Fitting a minibinder to an aromatic surface on a Streptomyces lysin

A surface rich in tryptophan and tyrosine poses a mixed chemical problem. The rings offer broad nonpolar faces, yet they also carry groups that form hydrogen bonds, and a binder must accommodate both. The target here, a lysin from Streptomyces, presents such a site to a helical minibinder of 66 residues. All structures and binding effects described below are predicted by computation, not measured in a laboratory.

Target sequence: MRPKTVTRTLVSVTAAVGIFAGGLAGAGASFAAAAPTAQPAAATEAVVPLAVQNFGLTTTEAKKVQRWLKQYWSYHGSIDGALGTESWKAFQRCLKTYWGYNGQIDGDPGVNTVKALQRLLKAYWGYTGAIDGDPGKDTRAAFKRFANGV

Starting binder sequence: QEYSPEQNARRRGFLIHQEFLFSIGSKELQKKFFRKAMEIKEKAKSPEEALEMLYEVIEEIKKLMQ

Predicted complex (target, then binder):
């Protein structure tokens, strides 16, 4: 059986990301109001293509993660094997929904993002270490198991 | 990337759990299902038993969806 959950999730997430402040934009909506306002300037200035963090995944393994993120978590970027800001934003949506991540969807896999990732890895992927936010050897090994299993 | 039988059962559990979770239309039922699924991880004595328990929880949640 193949659930159609992707559709529901995509609509919710896309609306939240794309329209947060923009729906209330200012008077001069004739500019690319849908484009600039809210979003987005602040969000985009935090995004840098060079901010790739694979945590030890090979290019092939990271592509597997990106396909999973595309299927379930509204990842719309390239399947390029480089987990950059858009990949991590998608992953953070999952981690915030189910794995105790309470930070921003900022695409930065900092300590709180890694703690939530470790909870997922402990639940399903054989991680036995502490939930400490340190992407150490055991975390990276479990992340490889996740990448190769999805 | 070679999986032991135990790891394969965990992998199957994750995939089944995720597919069903995304089929649920209600946020409240999604949370209920997720919580019940995590309780399985605490109670099950093996990954194979966890899979059996997961299917039982899925049937329980399906009844609540109708």
């Amino acid at each position: 059986m193949r659930p159609k959950t992707v559709t529901r999730t995509l609509v919710s997430v896309t609306a939240a990301v794309g329209i947060f402040a923009g729906g209330l934009a200012g008077a001069g909506a004739s500019f690319a109001a849908a484009a600039p306002t809210a979003q987005p300037a602040a969000a985009t200035e935090a995004v840098v293509p060079l901010a790739v963090q694979n945590f030890g995944l090979t290019t092939t393994e990271a592509k597997k993660v990106q396909r999973w993120l595309k299927q379930y978590w509204s990842y719309h970027g390239s399947i390029d094997g480089a987990l950059g800001t858009e990949s991590w934003k998608a992953f953070q949506r999952c981690l915030k929904t189910y794995w105790g991540y309470n930070g921003q969807i900022d695409g930065d896999p900092g300590v709180n993002t890694v703690k939530a990732l470790q909870r997922l890895l402990k639940a399903y992927w054989g991680y036995t270490g502490a939930i400490d936010g340190d992407p150490g050897k055991d975390t990276r090994a479990a992340f490889k198991r996740f990448a190769n299993g999805v | 990337q070679e999986y032991s039988p135990e790891q394969n059962a965990r992998r199957r559990g994750f995939l089944i759990h995720q597919e069903f979770l995304f089929s649920i239309g209600s946020k409240e039922l999604q949370k209920k299902f997720f919580r019940k699924a995590m309780e399985i991880k605490e109670k099950a004595k093996s990954p194979e038993e966890a899979l059996e328990m997961l299917y039982e929880v899925i049937e329980e949640i399906k009844k609540l969806m109708q």

The binder meets the target through its N-terminal loop and first two helices. Each mutant is made from the best design so far and compared with it.

The first mutant is Arg11Tyr/Glu19Ile, in helix 1. Binder Arg11 rests against target Trp125 and Gly149 and hydrogen bonds to the Gly149 backbone, while Glu19 only grazes target Met1, Arg2 and Tyr72. The modelled interface deteriorates sharply, and no reliable binding position emerges. Tyrosine may be unable to reproduce arginine's reach to the backbone, although Ile19 could also be responsible.

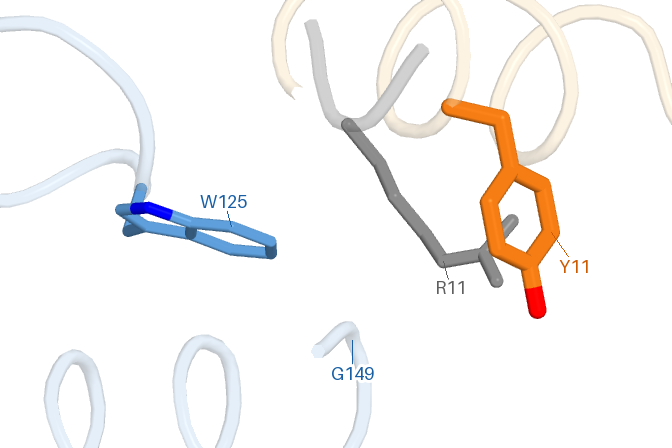
Arg11Tyr overlaid on the earlier pose, with the old side chain in gray, the new one in orange and target Trp125 and Gly149 in blue. Throughout, dashed lines are the polar contacts of just the one model drawn; some don't hold up in repeat predictions, and the text doesn't count them.

Gln18Met replaces a binder amide lying against target Trp68 and Tyr72 with a thioether. This mutant is expected to be a weaker binder. Its placement is uncertain, so contacts cannot explain why methionine, usually a good partner for rings, fares poorly here.

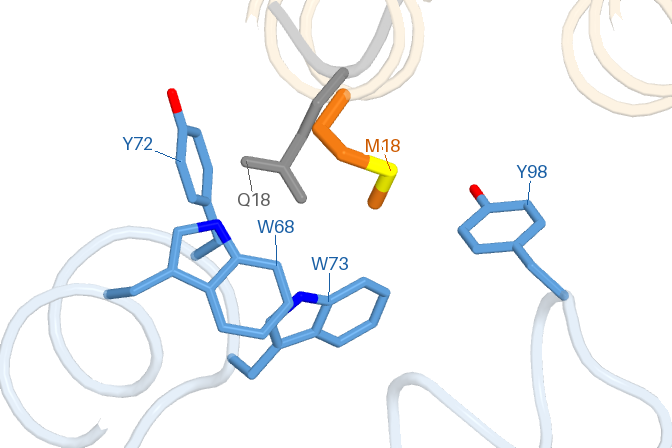
Gln18Met with target Trp68, Tyr72, Trp73 and Tyr98.

Phe22Gln/Met38Phe alters both contact helices. Binder Phe22 touches target Tyr72 and Trp73, and Met38 touches target Trp99 and Tyr124. The result is a predicted loss, without a dependable model of the complex. Removing a ring at position 22 may sacrifice nonpolar contact, while adding one at 38 may cause crowding.

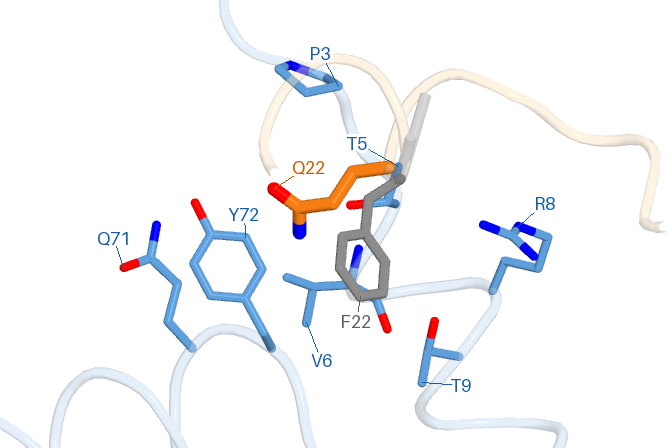
Phe22Gln overlaid on the earlier pose, near target residues including Gln71 and Tyr72.

In Arg10Lys/Phe22Asn, the binder's arginine beside target Tyr124 becomes another cation, and its ring beside target Tyr72 and Trp73 becomes a short amide. The pair is predicted to weaken binding. The new contacts are unclear, but the result again suggests that a polar group substitutes poorly for Phe22, with Lys10's share unknown.

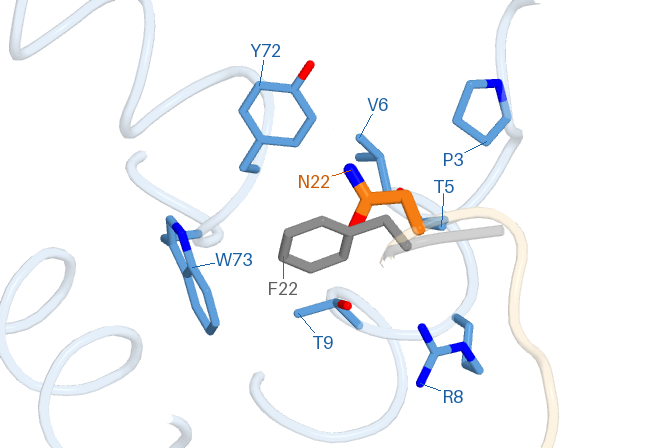
Phe22Asn overlaid on the earlier pose, near target residues including Tyr72 and Trp73.

Phe20Leu shrinks a helix 1 residue that has no consistent contact with the target. The replacement is predicted to be damaging, and the binder cannot be placed reliably. Phe20 might support the binder's own fold, but the interface offers no explanation.

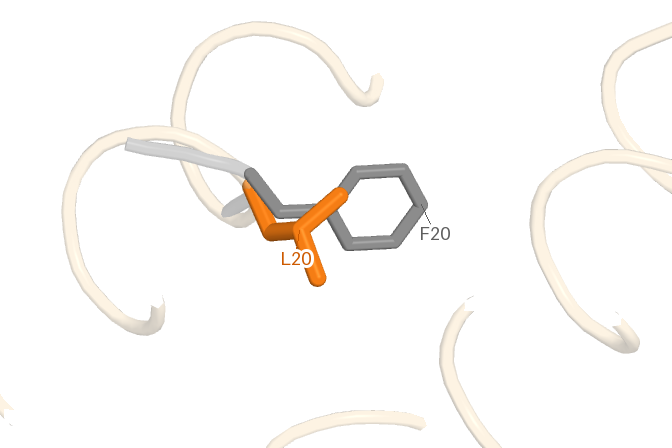
Phe20Leu overlaid on the earlier pose, with no target residue near enough to draw.

Tyr3Phe/Gln18Met is also made from the starting design. In the binder's loop, Tyr3 touches target Asn148 and hydrogen bonds to the backbone of Arg145, Asn148 and Gly149; binder Gln18 adjoins target Trp68 and Tyr72. The modelled interface improves, and both replacements are carried forward. Phe3 lies against target Arg145, Asn148 and Gly149 without those hydrogen bonds, while Met18 keeps glutamine's partners. Since Gln18Met alone is unfavorable, Phe3 probably either supplies the gain or allows methionine to contribute.

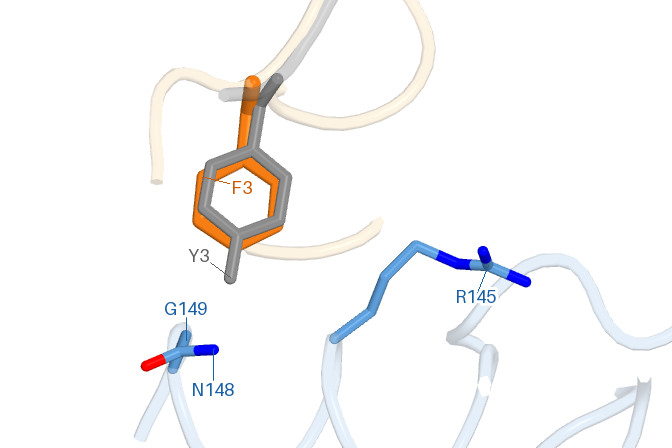
Tyr3Phe with target Arg145, Asn148 and Gly149.

Met18Gln/Tyr55Leu restores the amide beside target Trp68 and Tyr72 and changes a helix 3 residue with no lasting target contact. Binding is predicted to weaken. Gln18 touches both rings and hydrogen bonds to Trp68, but binder Phe3 loses contact with target Arg145. The new bond may not repay the cost of removing water from the amide, or Leu55 may disturb the fold.

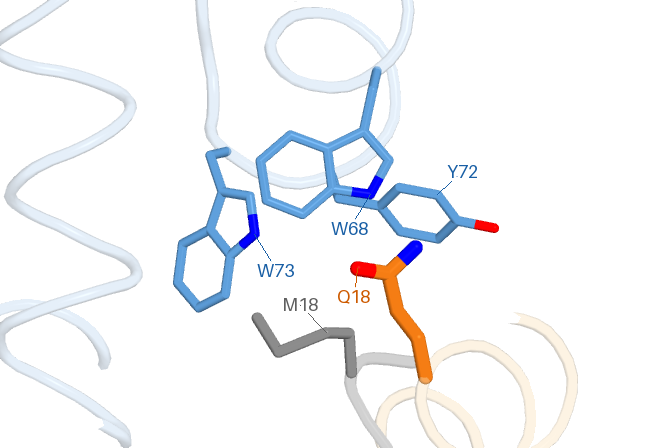
Met18Gln with target Trp68, Tyr72 and Trp73.

His17Phe/Lys41Val makes two polar binder positions nonpolar. His17 touches and hydrogen bonds to target Tyr124, while Lys41 touches target Ala123 and bonds to its backbone. A large predicted loss follows, with no trustworthy bound arrangement. A rigid phenyl ring may fit poorly beside Tyr124, though this pair cannot separate the two replacements.

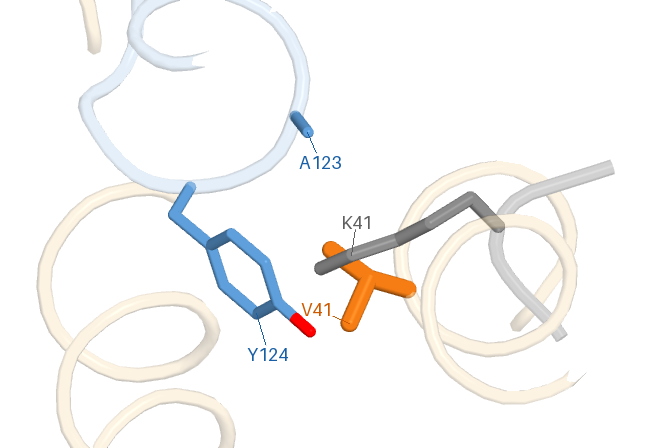
Lys41Val overlaid on the earlier pose, with target Ala123 and Tyr124.

Phe3Tyr/Phe22His returns a hydroxyl to the binder ring beside target Arg145, Asn148 and Gly149, and substitutes imidazole for the ring beside target Tyr72 and Trp73. The mutant is expected to be a much weaker binder. Its geometry is unresolved, but both rings become more polar, which may make them costlier to bury.

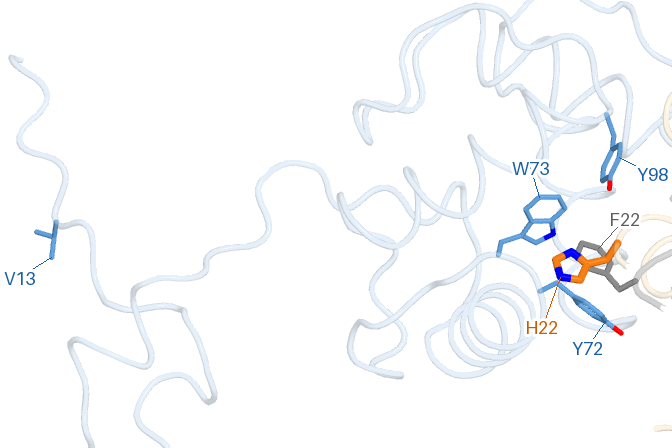
Phe22His with target Val13, Tyr72, Trp73 and Tyr98.

Phe3Gln/Glu19Leu exchanges that same loop ring for an amide and puts leucine where the binder's glutamate brushes target Tyr72. The combination is predicted to be severely damaging, and the complex is poorly defined. Glutamine plausibly lacks the flat surface that Phe3 lays against the target, although Leu19 may add to the loss.

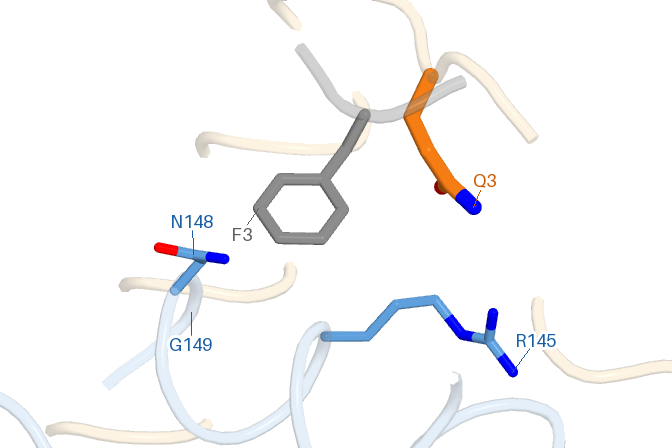
Phe3Gln overlaid on the earlier pose, with target Arg145, Asn148 and Gly149.

Phe22Gln/Phe34Met replaces the binder rings that meet target Tyr72 and Trp73, and Tyr98 and Trp99, respectively. The modelled interface deteriorates greatly, leaving the new contacts uncertain. Flexible side chains probably cover these aromatic patches less well than rings do.

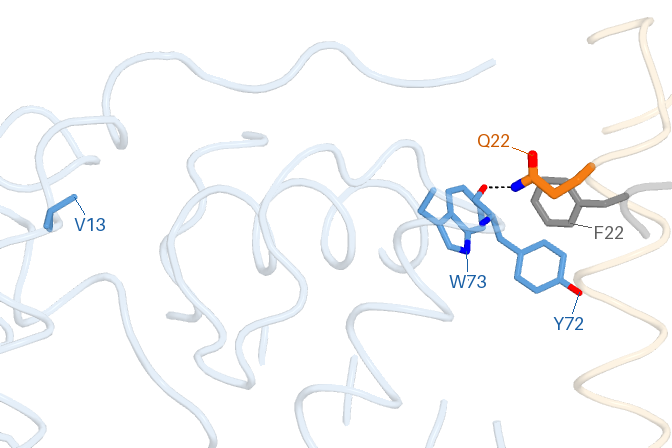
Phe22Gln with target Val13, Tyr72 and Trp73.

His17Met changes only the binder histidine that touches and hydrogen bonds to target Tyr124. The predicted gain is large, and this becomes the best design so far. Met17 lies against Tyr124 without the hydrogen bond, and binder Leu15 now reaches target Val150. A pliable nonpolar chain may let helix 1 settle more snugly, in a way that the rigid Phe17 tried earlier perhaps cannot.

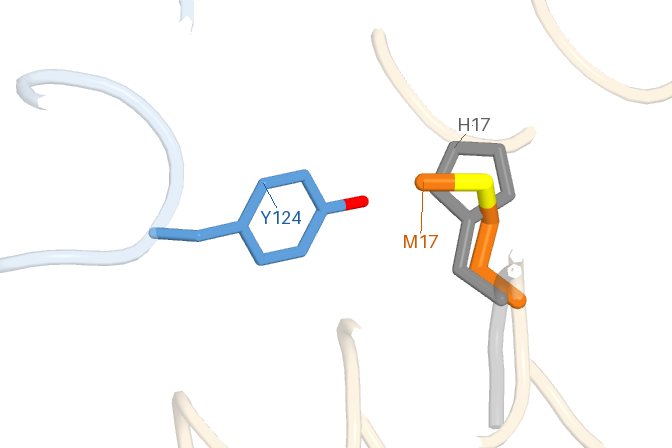
His17Met with target Tyr124.

Phe34Arg puts a cation where the binder's helix 2 ring meets target Tyr98 and Trp99. It is predicted to weaken binding greatly, and no convincing placement is found. Arginine can interact favorably with aromatic faces, but here the cost of burying its charge probably outweighs that attraction.

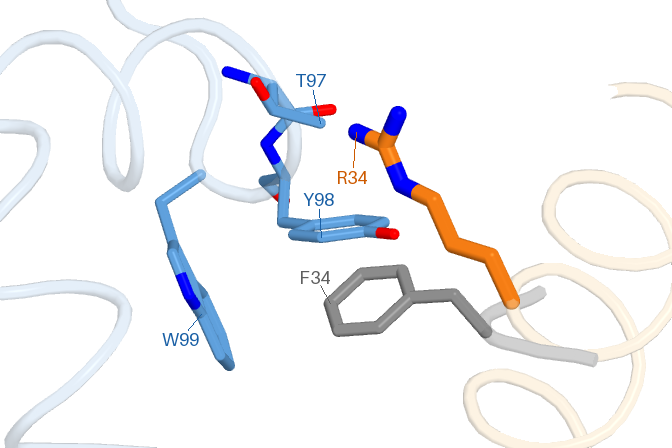
Phe34Arg overlaid on the earlier pose, with target Thr97, Tyr98 and Trp99.

Gly13Ala/Phe22Leu adds a methyl group where the binder skims target Tyr124 and makes the side chain beside target Tyr72 and Trp73 aliphatic. The modelled interface deteriorates. Ala13 now rests on Tyr124, but Leu22 retains only Tyr72, and binder Met18 loses target Trp68 and Tyr72. Nonpolar character alone seems insufficient at position 22, although alanine could also shift the helix.

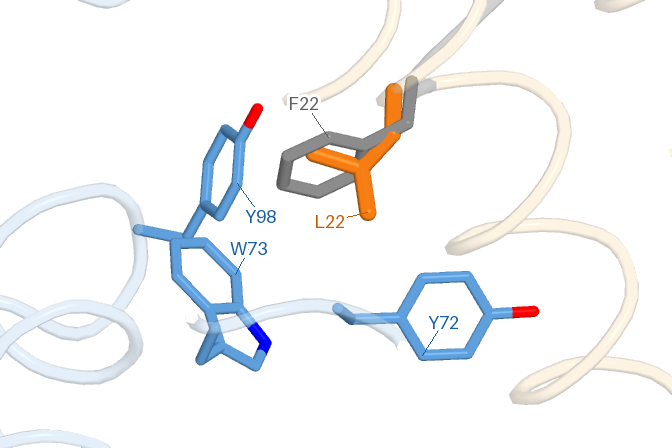
Phe22Leu, with the old binder overlaid on the new pose, beside target Tyr72, Trp73 and Tyr98.

Phe3Arg/Phe22Leu pairs the same leucine with a replacement of binder Phe3, which at this stage touches target Trp125, Arg145, Asn148 and Gly149. The predicted loss is large. Arg3 makes only a hydrogen bond to the Asn148 backbone, and binder Gln1 loses its contact with that residue. Leu22 again misses target Trp73, and Met18 again leaves target Trp68 and Tyr72, suggesting that Phe22 helps seat its neighbor.

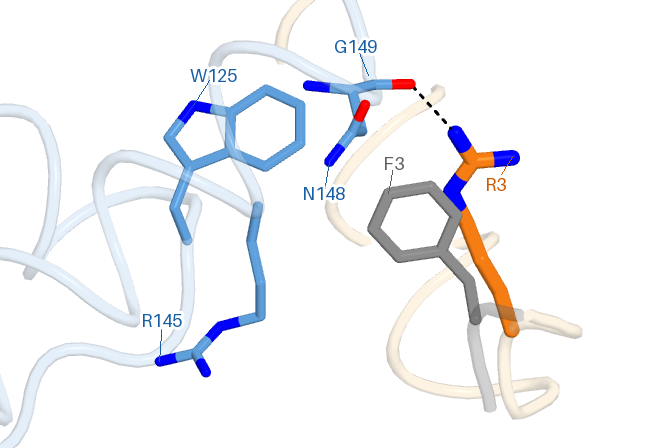
Phe3Arg with target Trp125, Arg145, Asn148 and Gly149.

Glu19Phe introduces a ring where the binder makes only glancing contact with target Tyr72. The replacement is predicted to be highly damaging, with no reliable contacts to explain why. Isoleucine and leucine here also accompany large losses, so glutamate may usefully keep this edge of the helix polar.

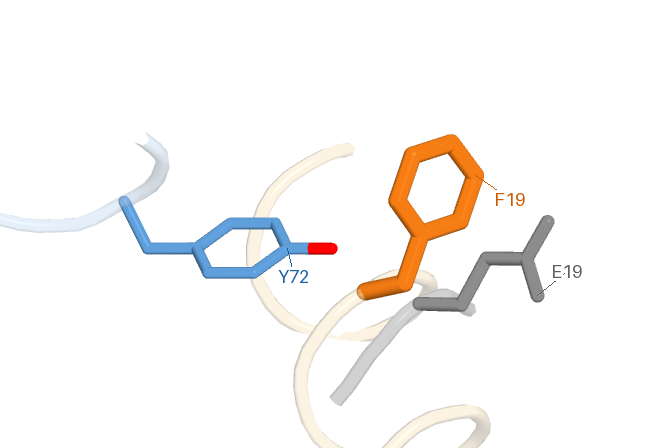
Glu19Phe with target Tyr72.

Gln7Glu/Lys41Val adds a negative charge where the binder grazes target Arg145 and replaces the lysine that touches target Ala123 and bonds to its backbone. The pair is predicted to be advantageous, and both replacements are kept. Val41 gives up the hydrogen bond but contacts target Ala123 and Tyr124, while Glu7 still only grazes Arg145. Nonpolar contact, charge attraction or both may account for the gain. Valine's acceptance here also casts suspicion on Phe17 in the earlier pairing, though the backgrounds differ.

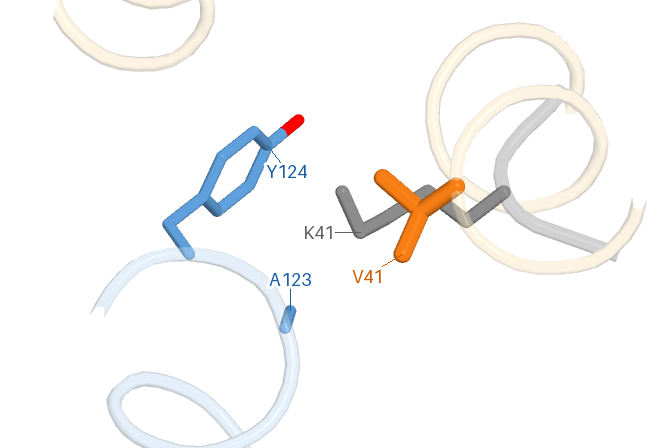
Lys41Val with target Ala123 and Tyr124.

The best design overall is Tyr3Phe/Gln7Glu/His17Met/Gln18Met/Lys41Val. Its interface is modelled with confidence, and it is expected to be a much stronger binder than the starting design.

Final binder sequence: QEFSPEENARRRGFLIMMEFLFSIGSKELQKKFFRKAMEIVEKAKSPEEALEMLYEVIEEIKKLMQ

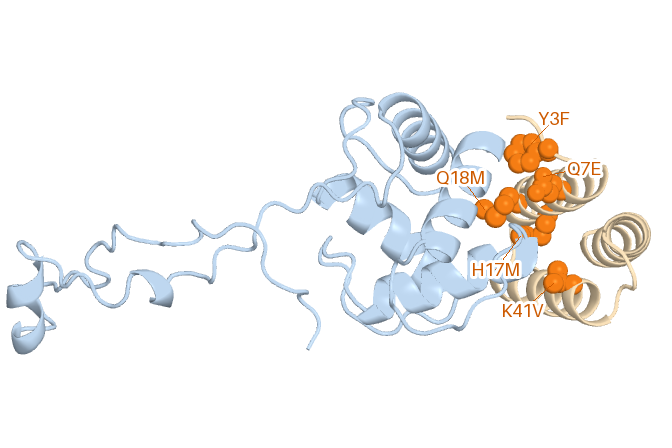
The final complex, with the target in pale blue, the binder in pale orange and side chains that differ from the start as orange spheres.

The predictions favor a binder that covers this target's rings with well-fitted nonpolar side chains. At the center, binder Phe14, never itself varied, contacts target Trp68, Leu120, Tyr124, Trp125, Phe146 and Val150. Phenylalanine is also favored at binder position 3 against target Arg145, Asn148 and Gly149, at 22 against Tyr72 and Trp73, and at 34 against Tyr98 and Trp99. Flexible methionine at 17, against target Tyr124, gives the clearest single gain, whereas Met18, Val41 and Glu7 are supported only in combinations. Binder Leu15, Leu21 and Met38 extend the nonpolar face, with Arg10 on target Tyr124 and Arg11 bonded to the target's Gly149 backbone.

The predictions disfavor polar or charged replacements at binder positions 3, 22 and 34, leucine at 20 or 22, and nonpolar residues at 19, although much of this evidence comes from paired replacements. Hydrogen bonds alone are a poor guide on this surface, since every predicted gain gives up hydrogen bonding while keeping or extending nonpolar contact.